Side-chain replacements in a minibinder against a Burkholderiales cyclase

The target was a cyclase from Burkholderiales: MYIDLTLSIDIQDPIIAKASADPDSYMSRGHIGTHLDVYGGQAFPPAHYCMRRGLLIDARDAGDEIGLTVLAGREFQAGDFLIFHTGHLARHVYGSRPYYQNQPKFSWDLVRHLAERDTGFIGLDFPGMRPGPEHNTADRIVGSRGGYVIENLANVDRLHAQAGDRTFLVCTGWTGFQGSTGLSCRVVAHLD

The starting binder had 64 residues: SLEEVAEMYIEEMFSESQKDRIRELLEEHRDYVKENYKTPELMKELMQQFKYQFTFEQIVDENQ

Predicted starting complex, target first:
Amino acid sequence: MYIDLTLSIDIQDPIIAKASADPDSYMSRGHIGTHLDVYGGQAFPPAHYCMRRGLLIDARDAGDEIGLTVLAGREFQAGDFLIFHTGHLARHVYGSRPYYQNQPKFSWDLVRHLAERDTGFIGLDFPGMRPGPEHNTADRIVGSRGGYVIENLANVDRLHAQAGDRTFLVCTGWTGFQGSTGLSCRVVAHLD
Amino acid sequence: SLEEVAEMYIEEMFSESQKDRIRELLEEHRDYVKENYKTPELMKELMQQFKYQFTFEQIVDENQ
Repeated sequence: MYIDLTLSIDIQDPIIAKASADPDSYMSRGHIGTHLDVYGGQAFPPAHYCMRRGLLIDARDAGDEIGLTVLAGREFQAGDFLIFHTGHLARHVYGSRPYYQNQPKFSWDLVRHLAERDTGFIGLDFPGMRPGPEHNTADRIVGSRGGYVIENLANVDRLHAQAGDRTFLVCTGWTGFQGSTGLSCRVVAHLD
Repeated sequence: SLEEVAEMYIEEMFSESQKDRIRELLEEHRDYVKENYKTPELMKELMQQFKYQFTFEQIVDENQ
């Protein structure tokens, strides 16, 4: 069974059309739809990251700040693709003001813990691990350990319903745009 | 100073309608910015991030 976690983008949507065309909009800079962040001169993910063991972390009841307690009882390994399920993208229209204004965030302890565990990918169904001036700092902490954040994952609710606590395979491809801080990507989960 | 660098980037990069917003945001996060954005290069990256964010939000607001 394959579940596509890539957000479908209508290029004729007025917001998308204008934002992707404006050189001062971060959508024109690769931060559109499902994408991974490469801030601070971070290299692209290694090619072997294209196939990772994945698992879901249930964060639906964590509130505005997601702490270490969401990891309780979950075993994962260095290099894993951890997918955090908040339900945010299912509740808010991508590209809308509420999608960004109401975003959840990771606690700093969670950010540091995921980095210290050498997590390969951190997948989010929301805009980013931390908002505002803390966003790039949080991404750099993970990046200093060779990890990458993938934002705006779709269909995470469907994946959670099918997979539960099981591990699965995640196939990820990204664009090769040198000099970009955001790389559009395709993300597909494969369950037995 | 980094305060002077930040003001230079505000004048250079932001539209008049955005300048009050970036100044308010920097004041709201003053201690954090002071601790974590200690070089002109890091300050420039922060300013670019918010320029891109504010421009995107204006597009969203105009197309409600």

All structures and outcomes here were computed by a model that predicts and scores interfaces, and none was confirmed by experiment.

The first variant changed the binder's tyrosine 52 to alanine and threonine 55 to arginine. Tyr52 had rested against target Asp24, Ser25, Tyr26 and Arg29, and Thr55 against Asp24. Predicted binding was essentially unchanged, so the starting design remained the parent, the design on which further replacements were made. Ala52 kept only Tyr26, while Arg55 formed a salt bridge with target Asp22, which may have offset the lost ring.

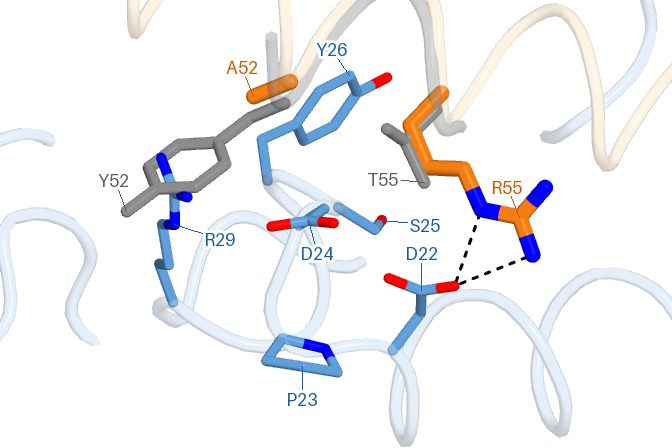
Tyrosine 52 to alanine and threonine 55 to arginine near target Asp22, Asp24 and Tyr26, with old side chains gray, new ones orange and target residues blue. In every panel, a dashed line is a polar contact in that particular model; the description keeps to bonds found in a majority of the models.

Next, binder glutamine 49 and phenylalanine 50 both went to methionine. Gln49 had hydrogen-bonded to the backbone of target Gly132, and Phe50 had covered Gly132 and Pro133. Predicted affinity rose, and this variant became the parent. Met49 lay against target Pro133 and Asn136, and Met50 kept the ring's contacts. Flexible nonpolar chains plausibly fitted well around the proline.

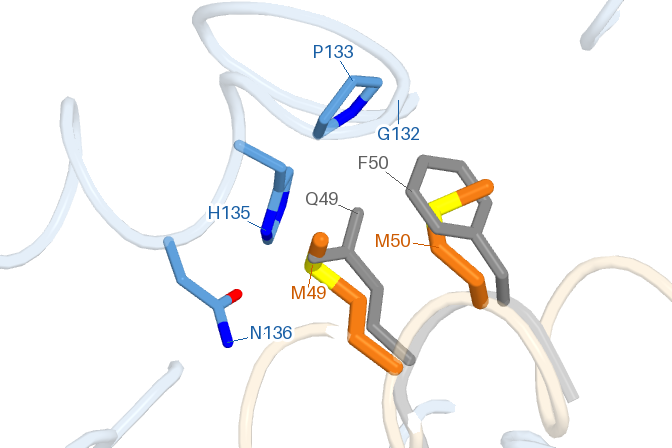
Glutamine 49 and phenylalanine 50 to methionine, beside target Gly132, Pro133 and Asn136.

The third variant took the binder's glutamate 45 to threonine, threonine 55 to lysine and glutamate 62 to glutamine. Glu45 had paired with target Arg140 and Thr55 had touched Asp24, while Glu62 had no regular partner. Computed binding went down sharply. The binder could no longer be placed reliably, leaving the lost salt bridge as only a possible cause.

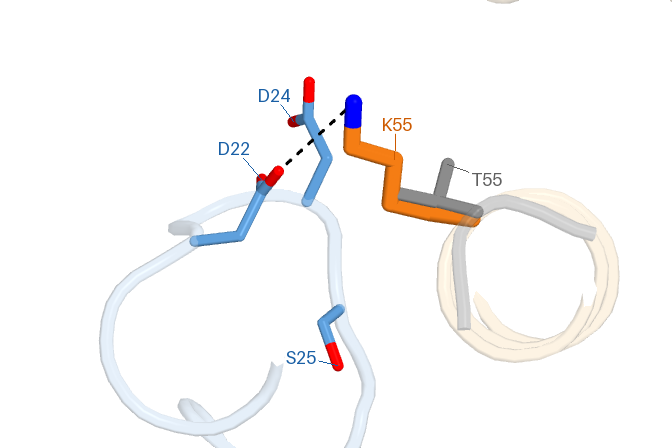
Threonine 55 to lysine, near target Asp22, Asp24 and Ser25.

Binder glutamate 16 to aspartate, outside the interface, was combined with valine 60 to isoleucine, where the valine had met target Ile15, Ser96 and Arg97. The variant ranked level with the parent and was not kept. Ile60 contacted target Arg97 and Tyr100, apparently an even trade.

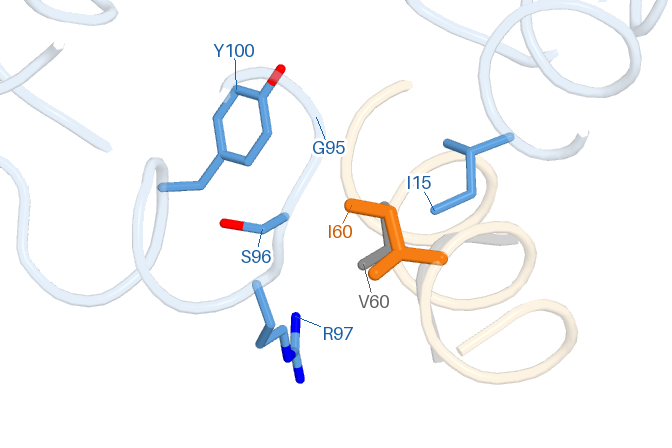
Valine 60 to isoleucine, among target Ile15, Ser96, Arg97 and Tyr100.

Three binder replacements followed: leucine 46 to phenylalanine, threonine 55 to serine and aspartate 61 to alanine. The old residues had respectively touched target Pro133, touched Asp24 and formed a salt bridge with Arg97. Predicted binding was reduced. Phe46 and Ser55 retained those partners, but Ala61 hardly reached Arg97. The missing charge pair or a poorer fit at the other two sites could have been responsible.

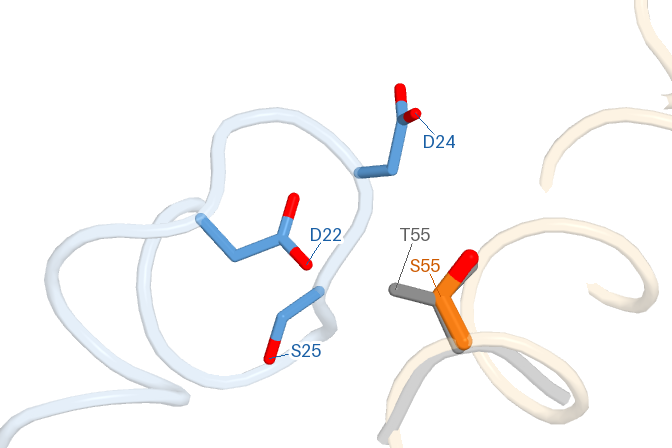
Threonine 55 to serine, beside target Asp22, Asp24 and Ser25.

Another variant changed binder tyrosine 37 to isoleucine and aspartate 61 to serine. Tyr37 had hydrogen-bonded to target Thr137 and the Pro133 backbone, and Asp61 had paired with Arg97. Computed binding held about steady, and the parent stayed. Both new residues made only marginal contact, but binder Tyr32 picked up a hydrogen bond to the Pro133 backbone, perhaps compensating. The Asp61 salt bridge appeared dispensable here.

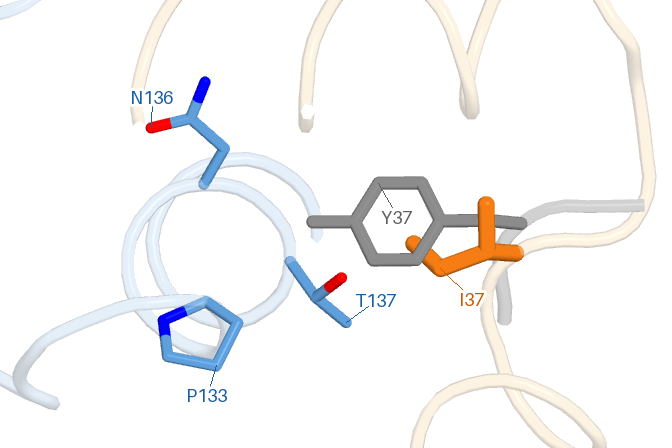
Tyrosine 37 to isoleucine, near target Pro133, Asn136 and Thr137.

The binder's leucine 42 to isoleucine and glutamate 45 to arginine came next. Leu42 had grazed target Arg140, the salt-bridge partner of Glu45. The variant was inferior by the score. Neither new residue held a lasting contact, and Arg45 probably turned an attraction to Arg140 into repulsion.

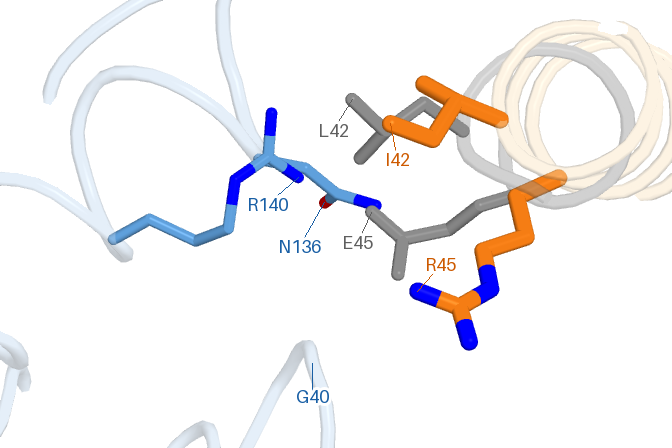
Glutamate 45 to arginine and leucine 42 to isoleucine, with target Gly40, Asn136 and Arg140.

Binder tyrosine 32 to threonine was paired with asparagine 63 to tryptophan. Tyr32 had lain against target Trp108, Glu134 and Thr137, hydrogen-bonding to the last, and Asn63 had touched Lys18. Predicted affinity fell. Thr32 reached only Glu134, while Trp63 shifted to target Pro14 and Ile15. Threonine was probably too short to stand in for the ring, although the bulky tryptophan may have contributed.

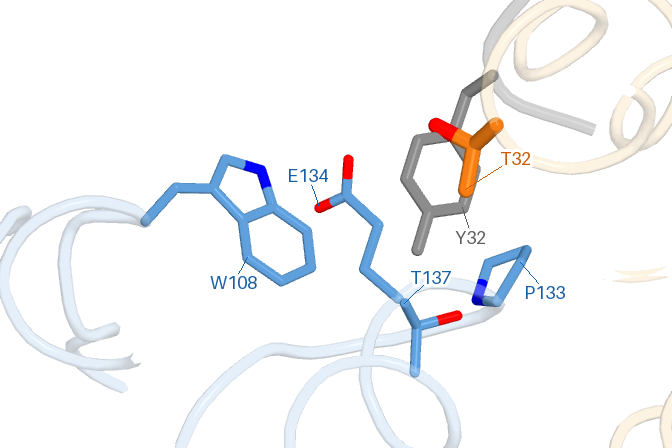
Tyrosine 32 to threonine, facing target Trp108, Glu134 and Thr137.

The ninth variant changed binder glutamate 45 to glutamine and phenylalanine 56 to tyrosine. Glu45 had paired with target Arg140, and Phe56 had sat among Ala19, Tyr26, Met27 and Tyr100. It ranked worse than the parent. Tyr56 kept most of that packing and hydrogen-bonded to the backbone of target Gly95, whereas neutral Gln45 scarcely met Arg140, making the lost charge the likelier cause.

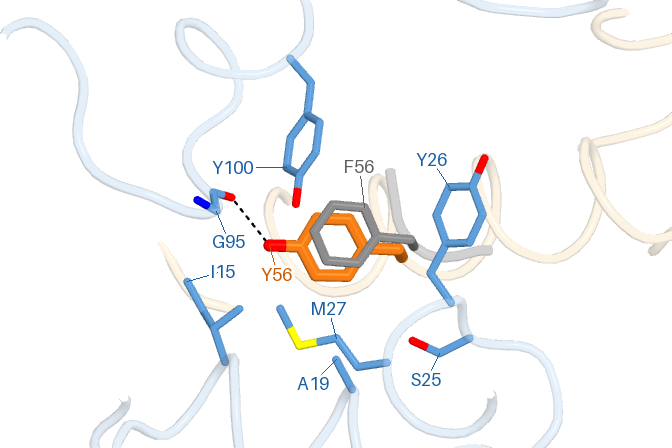
Phenylalanine 56 to tyrosine, among target Ala19, Met27, Gly95 and Tyr100.

Leucine 25 to valine and glutamate 62 to tyrosine were then made in the binder. Leu25 had leaned on target Pro133, and Glu62 had no consistent contact. Predicted binding was greatly reduced, and no dependable arrangement of the complex emerged. Valine, shorter and less suited to a helix, may have weakened the support around Pro133, but no contacts could confirm this.

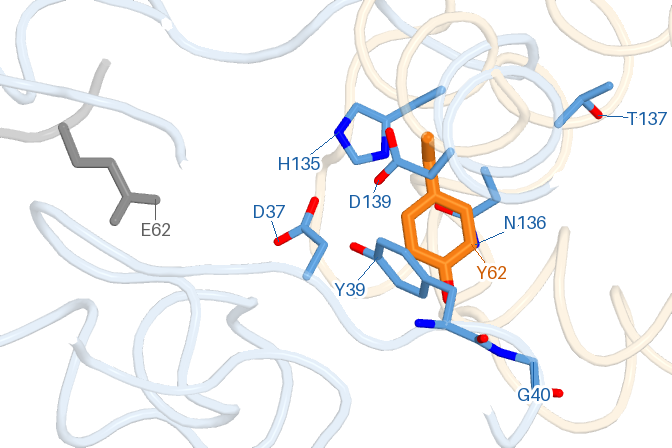
Glutamate 62 to tyrosine, overlaid on the parent's pose, with target Tyr39, His135 and Asn136.

The next variant took binder lysine 51 to isoleucine and tyrosine 52 to histidine. Both had touched target Asp24, and Tyr52 had also met Ser25 and Tyr26 and hydrogen-bonded to Arg29. Predicted affinity hardly moved, so the parent was retained. Ile51 stayed on Asp24, and His52 kept most of the packing, with a backbone hydrogen bond to Tyr26. The smaller ring seemed an adequate substitute.

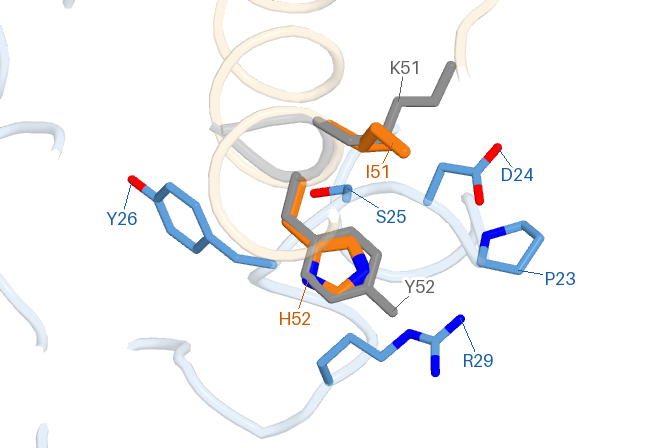
Tyrosine 52 to histidine and lysine 51 to isoleucine, by target Asp24, Tyr26 and Arg29.

Binder lysine 51 to phenylalanine was tested with valine 60 to serine. Lys51 had contacted target Asp24, and Val60 had contacted Ile15, Ser96 and Arg97. This variant ranked far worse, and its position on the target was uncertain. A small polar serine may have given up useful nonpolar packing, or an aromatic ring may have suited the acidic loop poorly.

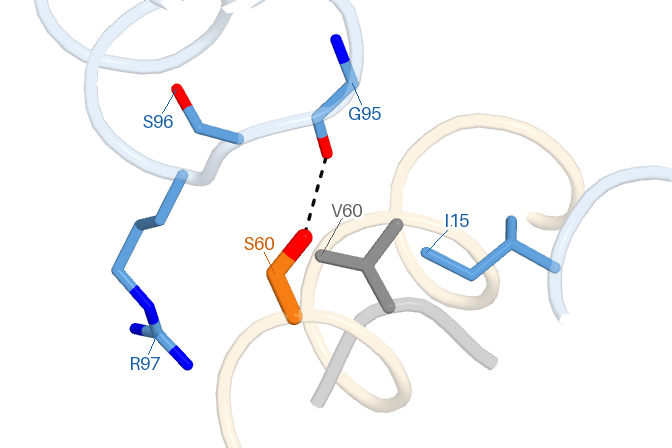
Valine 60 to serine, near target Ile15, Ser96 and Arg97.

Threonine 55 to lysine and phenylalanine 56 to leucine altered neighboring binder residues. Thr55 had touched target Asp24, and Phe56 had touched Ala19, Tyr26, Met27 and Tyr100. Computed binding went down. Lys55 gained a salt bridge to target Asp22, but Leu56 reached only Met27 and Tyr100, suggesting that filling this site mattered more than an added charge pair.

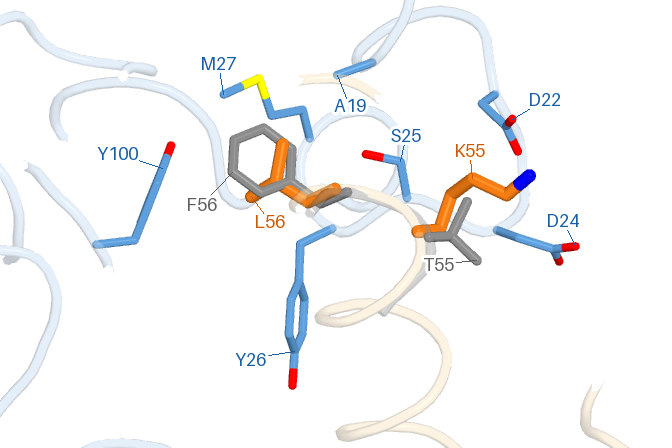
Phenylalanine 56 to leucine and threonine 55 to lysine, with target Ala19, Asp22, Met27 and Tyr100.

A further variant changed binder leucine 42 to phenylalanine, glutamate 45 to lysine and lysine 51 to glutamate. Leu42 had brushed target Arg140, Glu45 had paired with it, and Lys51 had lain beside Asp24. Predicted affinity fell steeply. There was no trustworthy pose to inspect, but both charge reversals would have brought like charges together in the parent's arrangement.

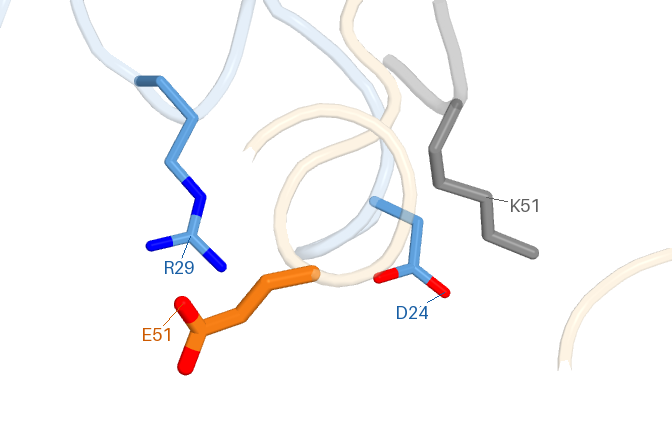
Lysine 51 to glutamate, overlaid on the parent's pose, near target Asp24 and Arg29.

The binder's tyrosine 32 to phenylalanine was combined with methionine 49 back to glutamine. Tyr32 had contacted target Trp108 and Glu134 and hydrogen-bonded to Thr137, while Met49 had touched Pro133 and Asn136. The variant was far superior by the score and became the parent. Phe32 kept the ring's packing without the hydrogen bond, and Gln49 again bonded to the backbone of target Gly132. The site near Trp108 may prefer a wholly nonpolar ring, though the contacts did not explain so large a gain.

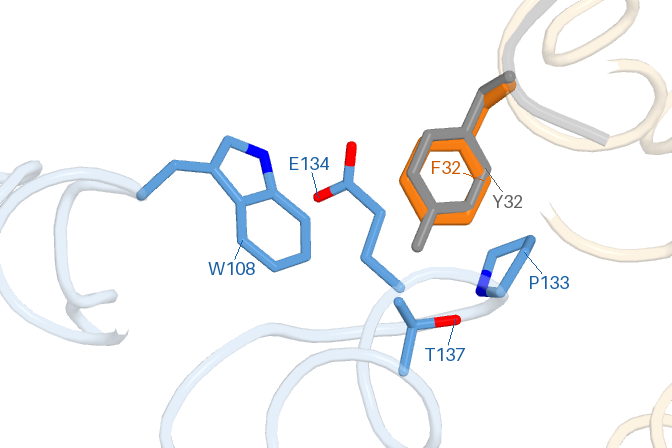
Tyrosine 32 to phenylalanine, against target Trp108, Pro133, Glu134 and Thr137.

On that parent, glutamine 49 went to methionine, phenylalanine 56 to tyrosine and valine 60 to leucine. On the target, Gln49 had engaged Gly132 and Asn136, Phe56 the site between Ala19 and Tyr100, and Val60 both Ile15 and Arg97. Predicted binding improved, and all three were carried forward. Met49 spread over target Pro133, His135 and Asn136, Tyr56 added Ile15 and a hydrogen bond to the Gly95 backbone, and Leu60 kept the valine's partners. The tyrosine's hydroxyl may have helped with binder Glu45 intact, but its share could not be separated.

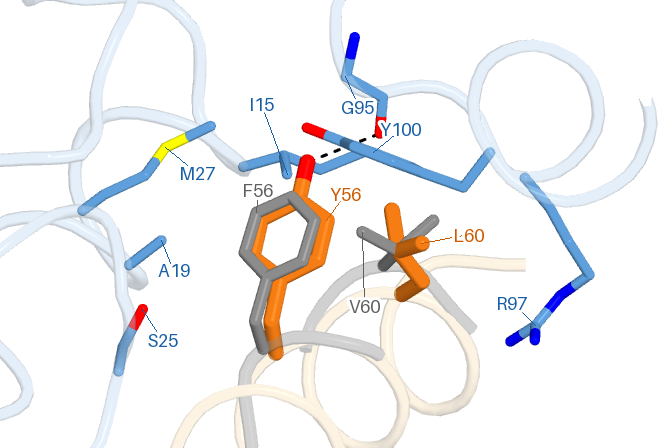
Phenylalanine 56 to tyrosine and valine 60 to leucine, with target Ile15, Gly95, Arg97 and Tyr100.

Binder phenylalanine 32 to asparagine and tyrosine 37 to methionine followed. Phe32 had covered target Trp108, Pro133, Glu134 and Thr137, and Tyr37 had bonded to the Pro133 backbone. The result ranked worse. Asn32 hydrogen-bonded to Thr137 and the Pro133 backbone, while Met37 only skimmed Thr137 and Arg140. The new polar bonds apparently could not make up for two lost rings.

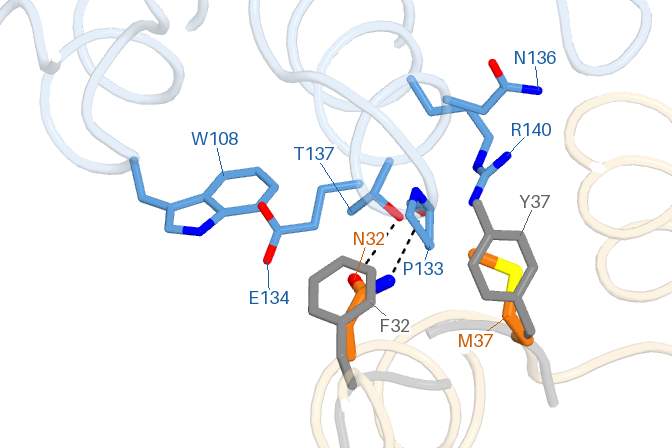
Phenylalanine 32 to asparagine and tyrosine 37 to methionine, near target Trp108, Pro133 and Thr137.

Another variant changed binder glutamate 45 to asparagine, methionine 50 to asparagine and asparagine 63 to phenylalanine. On the target, Glu45 had bonded to Gly40, Asn136 and Arg140, Met50 had covered Gly132 and Pro133, and Asn63 had touched Ile15 and hydrogen-bonded to Lys18. Computed binding went down. Asn45 and Asn50 made little or no contact, and Phe63 added target Pro14 but lacked the hydrogen bond. Any of these losses could have contributed.

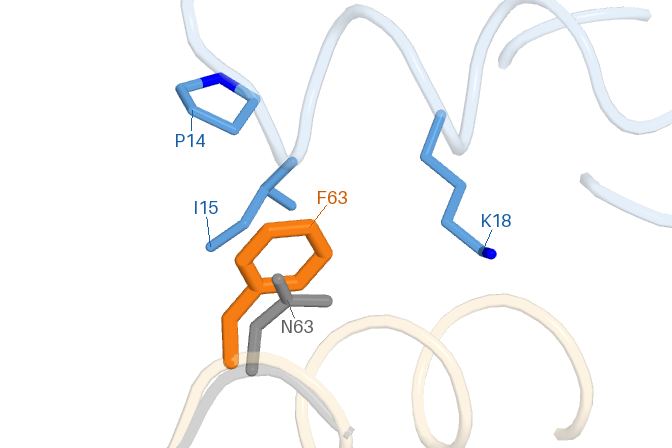
Asparagine 63 to phenylalanine, beside target Pro14, Ile15 and Lys18.

The best design was the sixteenth variant, which differed from the start by Phe32, Met49, Met50, Tyr56 and Leu60. It ranked far better than the start and had a confidently predicted interface.

Its sequence was: SLEEVAEMYIEEMFSESQKDRIRELLEEHRDFVKENYKTPELMKELMQMMKYQFTYEQILDENQ

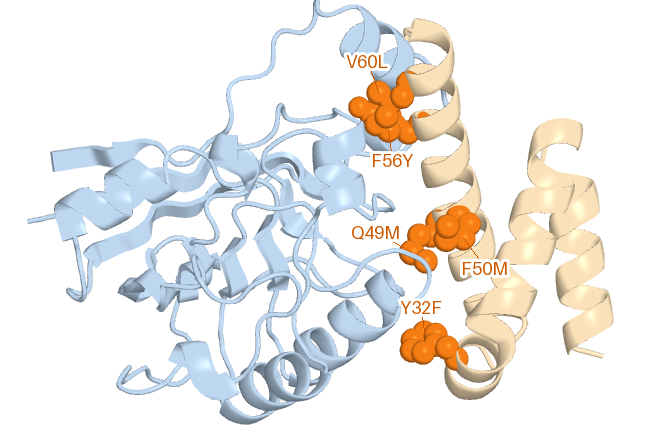
The whole final complex, with the target pale blue, the binder pale orange and side chains that differ from the start as orange spheres.

The predictions favored a binder that surrounded target Pro133 with nonpolar side chains, here Leu25, Phe32, Leu46, Met49 and Met50. Binder position 32 did best with a phenylalanine reaching target Trp108, while both glutamine and methionine at 49 appeared in improved variants. Glutamate was favored at binder position 45, opposite target Arg140, and every variant that replaced it ranked worse. Farther along that helix, the preference was for an aromatic ring at 56 among target Ala19, Met27 and Tyr100, where tyrosine could also bond to Gly95, and for an aliphatic side chain at 60.

Binder positions 37, 52 and 61 tolerated change, and salt bridges from 55 to target Asp22 came with no net gain. Because replacements were always made together, each preference remained an inference. With that caution, the predictions argued against removing or reversing the binder's charge at 45, small polar residues at 32, 50 or 60, leucine at 56 and large aromatics at 63.